# A nanobody against a Methanobrevibacter PIN domain-containing protein

The target is a PIN domain-containing protein from Methanobrevibacter: MIFLDTSYIIGLIIKNDRYCNISNDIKSNLKNEAKITNITVLIEVLNSLNKYNFHGDVGELVKYLLSCNIFHFLTFDDYQIAINLFKYYDGGINFSDCTILESMQKHGITRIASFDSDFDKIRGIQRIGGV

The starting nanobody, numbered sequentially rather than by an antibody scheme: QVQLQESGGGLVQPGGSLRLSCIASGRTSSIKSIGWFRQVPGKERTFVSGIRWNSGDTYYVNSVKGRFTISRDRAKNTVYLQMNSLKPEDTAVYYCAAYSKETKKDYWGQGTQVTVSS

This is the structural model for those sequences.
């Protein structure tokens, strides 16, 4: 099972994104793998659509993300853990990424589809980000 | 490069106490926070408690609040975890860890086993 990060999703849905080709290559390699994402990724993707001038169907995009094998709606306790991680990293890992780390830990996930190289420096995480 | 060494693990009965120690050495000036994580077999390491090095601010997961106390001795570059009212679910390998914003890298000790069993 692999966690789908915001940068990977943007590469799939934005034709002129610099990661478009890499995201589609990763998608082909993941076709038989179970997928997880969380509410933070949905929020970030939706908040980015105006910036990227998205022309697709927003309803279908939301349906795609919600149709992951696991969609983690973080509870109050999950956010408390993410806040503790944010304090531990002293802001070196942003809060959105701390929620991703909590989702991954809670579900036993060690692989992430992402173009954020900061994940390469976190123990127990394997980033799938192309070349 | 930061080296971390844990000690103080062992076998105790439910309701018992242990004190873990973590000694930091090497380039410790880059460390802003030191934390304790724990790992049960077949699962990833989970955060337990942390302390911000300069301010002394402490933080805990809810399952250990009121039972565990993290503290520091800056002169000895040492962090302590006082674990009271231990429960079987506290059984794990405990790791001391530090994150460096300079290197963007986690540094880990080798771990110390804590076993709570009647």
């Amino acid at each position: 099972m692999i966690f789908l990060d915001t940068s990977y999703i943007i590469g799939l849905i934005i034709k002129n994104d610099r990661y478009c080709n890499i995201s589609n290559d990763i998608k082909s390699n993941l076709k038989n793998e179970a997928k997880i994402t969380n509410i933070t990724v949905l929020i970030e993707v939706l908040n980015s659509l105006n910036k990227y001038n998205f022309h697709g169907d927003v309803g279908e995009l939301v349906k795609y993300l919600l149709s992951c094998n696991i969609f983690h709606f973080l509870t109050f306790d999950d956010y408390q853990i993410a806040i503790n991680l944010f304090k531990y990293y002293d802001g070196g890992i942003n809060f959105s990424d701390c929620t991703i780390l909590e989702s991954m830990q809670k579900h036993g996930i060690t692989r992430i589809a992402s173009f954020d190289s900061d994940f390469d420096k976190i123990r127990g995480i394997q980033r799938i980000g192309g070349v | 490069q930061v080296q971390l060494q844990e000690s103080g693990g062992g076998l105790v009965q439910p309701g018992g106490s242990l004190r873990l120690s973590c000694i930091a050495s090497g380039r410790t000036s880059s460390i802003k926070s030191i934390g304790w994580f724990r790992q049960v077999p077949g699962k990833e390491r989970t955060f337990v408690s942390g302390i911000r090095w300069n301010s002394g601010d402490t933080y805990y997961v809810n399952s250990v609040k009121g039972r565990f106390t993290i503290s520091r001795d800056r002169a000895k570059n040492t962090v302590y975890l006082q674990m009271n009212s231990l429960k079987p679910e506290d059984t794990a390998v405990y790791y001391c860890a530090a994150y460096s914003k300079e290197t963007k890298k986690d540094y880990w000790g080798q771990g110390t086993q804590v076993t709570v069993s009647s």

Every structure here is a computed model, and every binding outcome a prediction rather than a measurement.

## The CDR2 and CDR3 loops

The first step combines R52Q and Y99L. The binder's Arg52, in CDR2, forms a salt bridge with target Asp90. Its Tyr99, in CDR3, rests against target Tyr88, Tyr89 and Gly92 and makes a backbone hydrogen bond to Tyr88. After these replacements, the binder shows a large predicted loss in affinity relative to the start. No reliable bound arrangement emerges. Losing either the charge or the aromatic ring could be responsible, and neither replacement is kept.

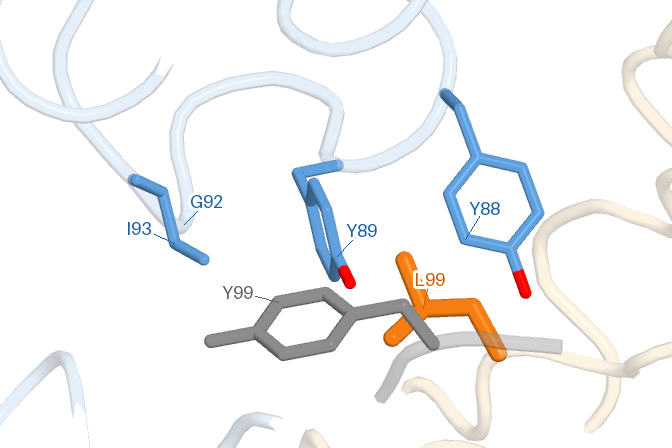
Y99L beside target Tyr88, Tyr89, Gly92 and Ile93, with the old side chain gray, the new one orange and target residues blue. Throughout, dashed lines are the polar contacts of just the one model drawn; a bond that most other predictions lack is treated as absent in the text.

Next, A97H replaces a CDR3 alanine that only grazes target Tyr88. Under A97H, predicted binding is worse. The histidine hydrogen-bonds to target Tyr88 and lies against it and Tyr89, but binder Phe47 and Tyr60 lose contacts with target Asn84, and binder Tyr59 loses its bond to the Tyr88 backbone. The larger side chain may gain local contacts by shifting the rest of the interface. Ala97 stays.

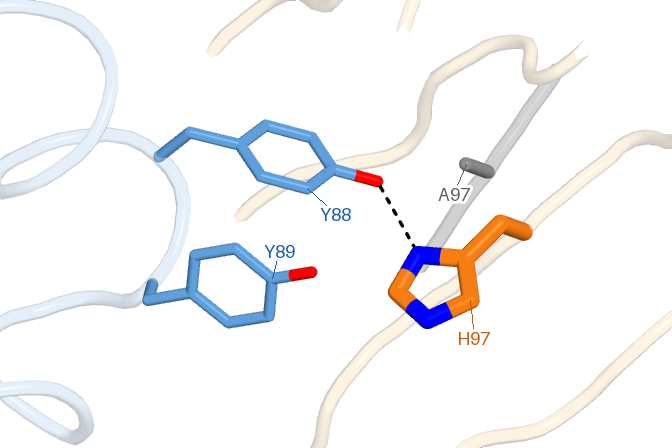
A97H with target Tyr88 and Tyr89.

S100L changes a CDR3 serine that has no lasting contact with the target. The variant's modelled interaction keeps about the strength of the starting design. Leucine finds no steady partner either, which probably explains the indifference, although binder Glu44 parts from target Thr110. Ser100 is retained.

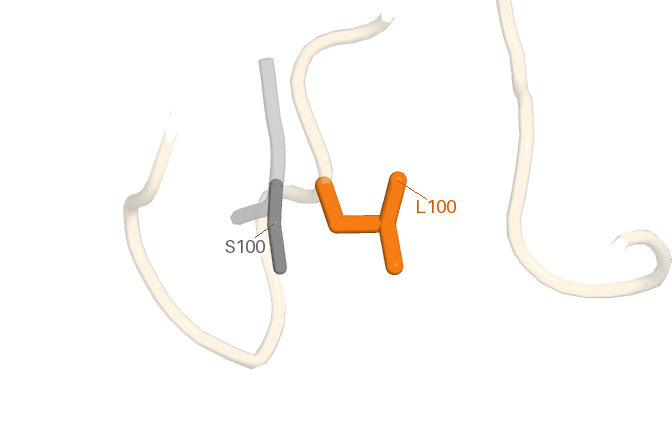
S100L, with no target residue near enough to be drawn.

The following step pairs R52K with Y59D in CDR2. Binder Arg52 bridges to target Asp90, while binder Tyr59 covers target Asn84, Lys87 and Tyr88 and hydrogen-bonds to the Tyr88 backbone. In silico, the pair should raise affinity. Lys52 keeps the Asp90 salt bridge and adds a hydrogen bond to the Lys87 backbone, while Asp59 bonds to Asn84 and forms a salt bridge with Lys87. Matching opposite charges plausibly helps, but this step alone cannot divide the credit. Both replacements enter the best design so far.

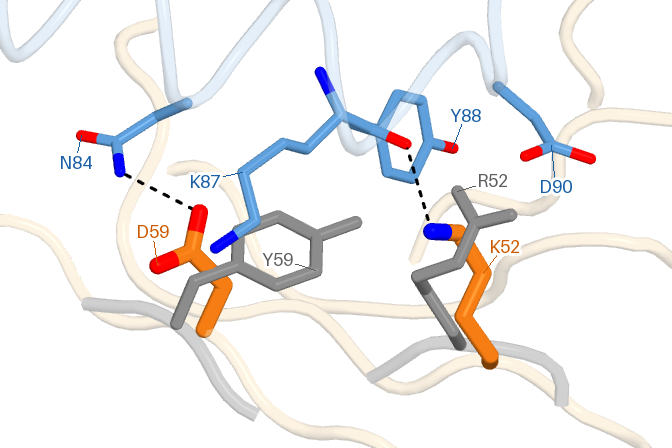
Y59D and R52K with target Asn84, Lys87, Tyr88 and Asp90.

K52R restores arginine where the binder's lysine reaches both target Asp90 and the Lys87 backbone. It is likely a setback for predicted binding. Arginine keeps the backbone bond but loses the salt bridge, and binder Asp59 loses its hydrogen bond to target Asn84. With Asp59 present, positive charge alone seems insufficient: lysine's compact tip may fit between the two partners better. Lys52 stays.

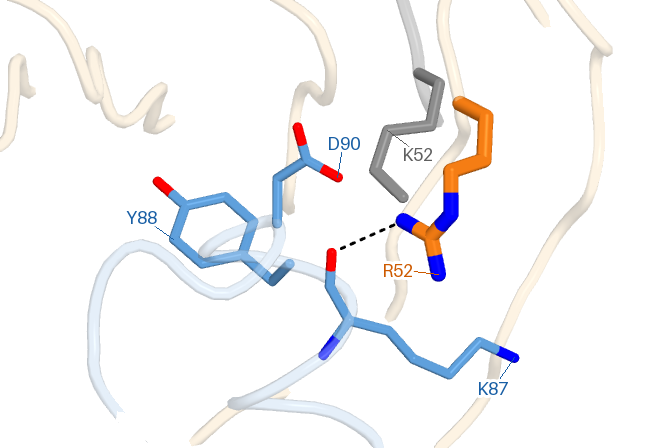
K52R with target Lys87, Tyr88 and Asp90.

## CDR1 and the flanks of CDR3

G35V puts valine in place of a CDR1 glycine that lightly brushes target Tyr88. After G35V, the binder is expected to lose much affinity relative to the best design so far. The variant cannot be placed on the target with confidence. Glycine has no side chain, so a branched one may take up room that Tyr88 needs. Gly35 remains.

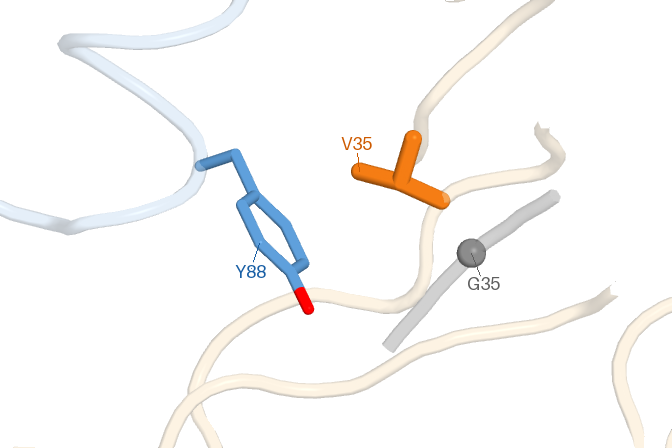
G35V with target Tyr88.

D106S alters a CDR3 aspartate that touches target Tyr89 and hydrogen-bonds to it. Under D106S, computed binding is far worse. There is no dependable complex to inspect, but serine is shorter and uncharged, and may be unable to stand in for the carboxylate. The replacement is dropped.

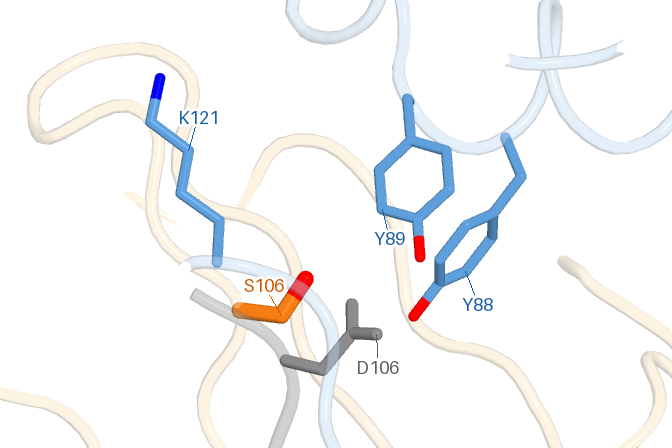
D106S with target Tyr88, Tyr89 and Lys121.

A98S adds a hydroxyl to a CDR3 alanine whose backbone hydrogen-bonds to target Tyr88. The predicted interaction is about as strong as that of the best design so far. Serine preserves the bond, as is reasonable for a main-chain contact. Elsewhere, binder Lys101 and Thr103 gain contacts while Ser33, Phe47 and Asp106 lose some, and these shifts may cancel. Ala98 is kept.

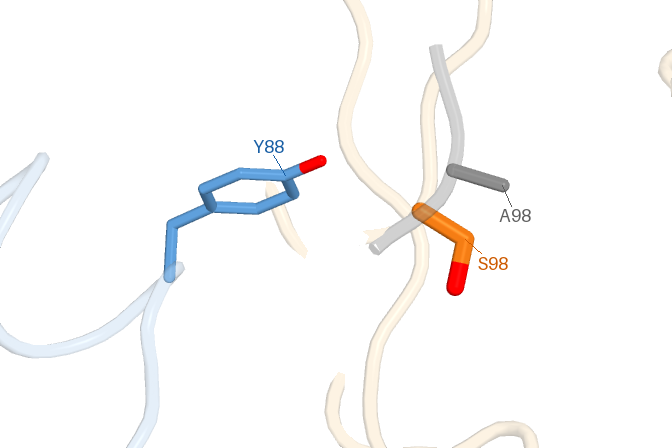
A98S with target Tyr88.

D106E lengthens the binder aspartate that bonds to target Tyr89 by one methylene group. In silico, it should raise affinity. Glu106 keeps the Tyr89 hydrogen bond, leans on target Ile122 and bonds to the backbone of target Arg123. Binder Lys104 also gains a salt bridge with target Asp118, although binder Tyr99 loses its backbone bond to Tyr88. Together with the serine result, this suggests that the site favors a carboxylate with extra reach. Glu106 is carried forward.

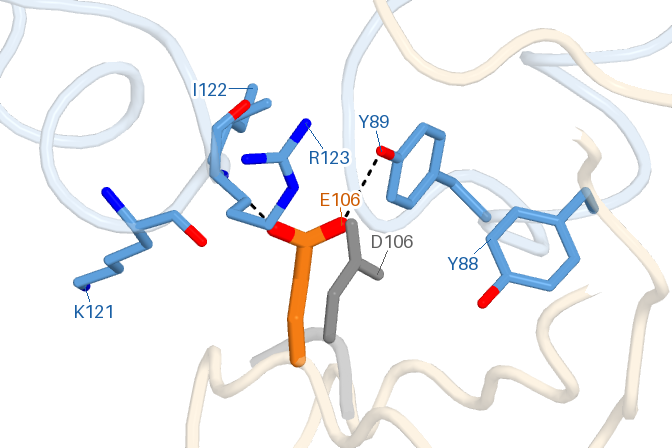
D106E with target Tyr88, Tyr89, Lys121, Ile122 and Arg123.

## Along the target helix from Asn84 to Tyr89

D59Y returns tyrosine to CDR2, where aspartate hydrogen-bonds to target Asn84 and forms a salt bridge with target Lys87. For predicted affinity, it is likely a wash. Tyrosine again covers Asn84, Lys87 and Tyr88 and bonds to the Tyr88 backbone, while binder Tyr60 and Asn62 gain hydrogen bonds and a few other contacts lapse. Aromatic packing and charge pairing seem comparably useful here, which points to Lys52 as the likelier source of the earlier joint gain. Asp59 stays.

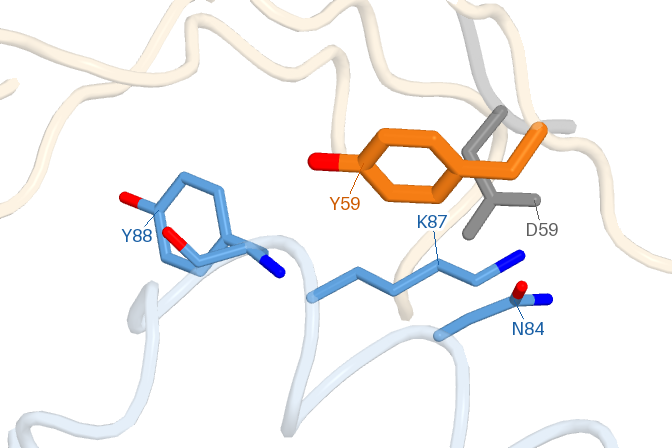
D59Y with target Asn84, Lys87 and Tyr88.

I34V and A97G together trim a CDR1 and a CDR3 residue, each in only marginal contact with target Tyr88. After both replacements, the binder shows predicted parity with the best design so far. Val34 remains peripheral, and Gly97 makes a backbone hydrogen bond to Tyr88. Binder Phe47 and Tyr99 stop pressing on that tyrosine, however, perhaps offsetting the new bond. Neither replacement is adopted.

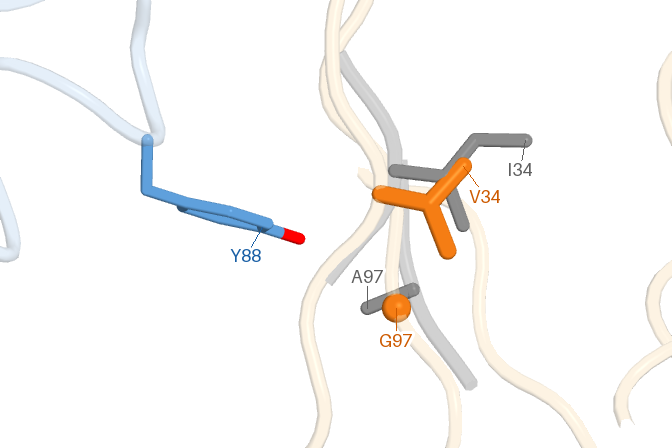
A97G and I34V with target Tyr88.

I34F exchanges the same CDR1 isoleucine, at the fringe of target Tyr88, for an aromatic residue. Under I34F, modelled binding is better. Phe34 still hardly meets Tyr88; elsewhere, binder Glu106 settles against target Tyr89 and binder Tyr99 leaves target Gly92. These contacts do not clearly explain the gain, which might come from packing within the nanobody. Phe34 joins the best design so far.

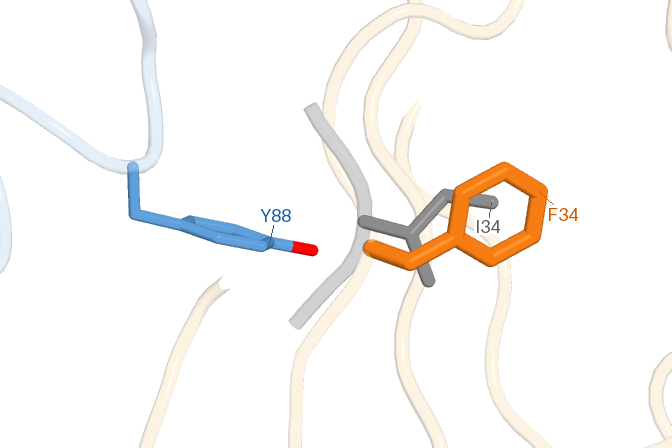
I34F with target Tyr88.

G35N introduces a polar amide at the binder glycine that skims target Tyr88. The interaction is predicted to lose a great deal of strength against the best design so far. No convincing binding arrangement is found. Since asparagine fares as valine does, bulk seems a likelier cause than hydrophobicity, and glycine is retained.

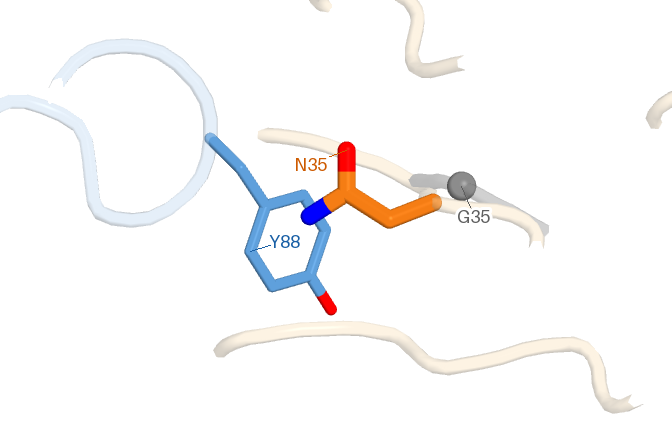
G35N laid onto the earlier design's pose, with target Tyr88.

G35E places an acidic side chain at that same glycine, next to target Tyr88. In silico, it should lower affinity sharply. Again the complex is too uncertain to interpret. Hydrophobic, polar and charged replacements all fare poorly, suggesting that there is little room here or that the backbone needs glycine's flexibility. Gly35 stays.

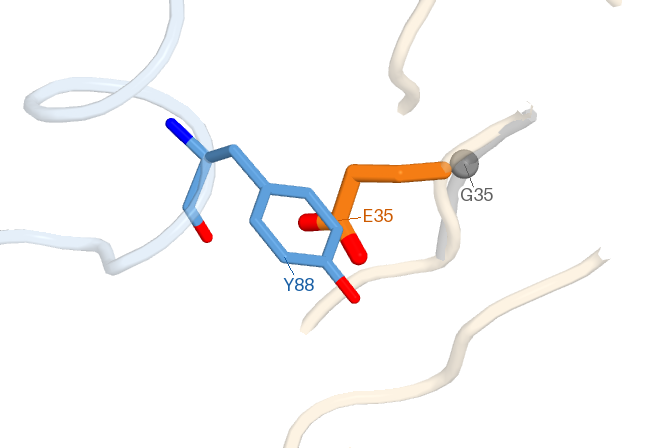
G35E laid onto the earlier design's pose, with target Tyr88.

Another step combines D59E and A98I. Binder Asp59 bonds to target Asn84 and pairs with target Lys87, while the backbone of binder Ala98 bonds to target Tyr88. The combination is likely a major setback for predicted binding. It yields no trustworthy complex. Isoleucine may crowd a position that accepts alanine and serine, or glutamate may misplace the charge, but the two effects cannot be separated. Neither is kept.

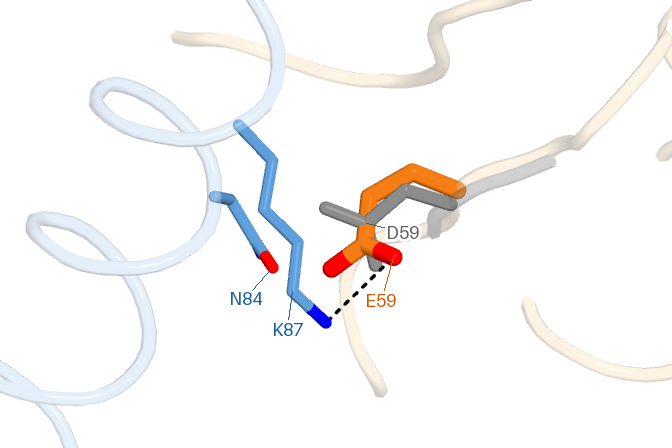
D59E with target Asn84 and Lys87.

## The whole interface

The best design overall carries I34F, R52K, Y59D and D106E, and is predicted to bind far better than the start, with a confidently modelled interface.

Its sequence is: QVQLQESGGGLVQPGGSLRLSCIASGRTSSIKSFGWFRQVPGKERTFVSGIKWNSGDTDYVNSVKGRFTISRDRAKNTVYLQMNSLKPEDTAVYYCAAYSKETKKEYWGQGTQVTVSS

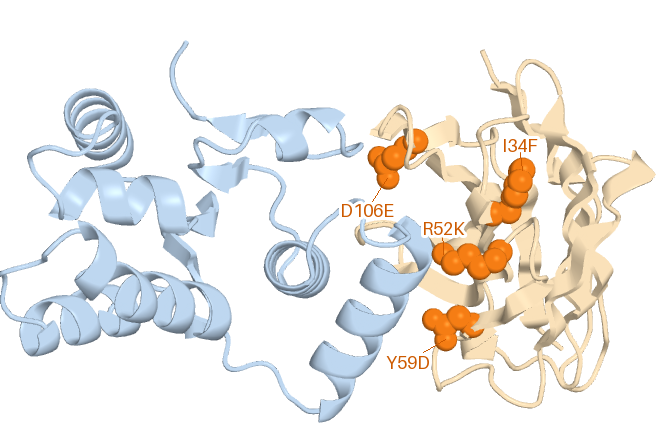
The final complex, with the target pale blue, the binder pale orange and side chains that differ from the start as orange spheres.

The predictions favor a binder that surrounds target Tyr88. Binder Phe37, Phe47 and Tyr99 supply aromatic packing, while Ser33 and the Ala98 backbone supply hydrogen bonds. The framework also meets target Gln105 through Glu44 and Thr46, and target Arg123 through Arg45 and Trp108, though no step tests these positions.

Around that center, the models prefer lysine at binder position 52, reaching target Asp90 and the Lys87 backbone, and glutamate at 106, spanning target Tyr89 and the Arg123 backbone. Phenylalanine is favored at binder position 34, probably indirectly. Position 59 accepts aspartate or tyrosine, 98 alanine or serine, and 100 serine or leucine.

The predictions argue for keeping glycine at binder position 35 and avoiding histidine at 97, serine at 106, and arginine at 52 alongside Asp59. They also disfavor R52Q with Y99L and D59E with A98I, though only as pairs.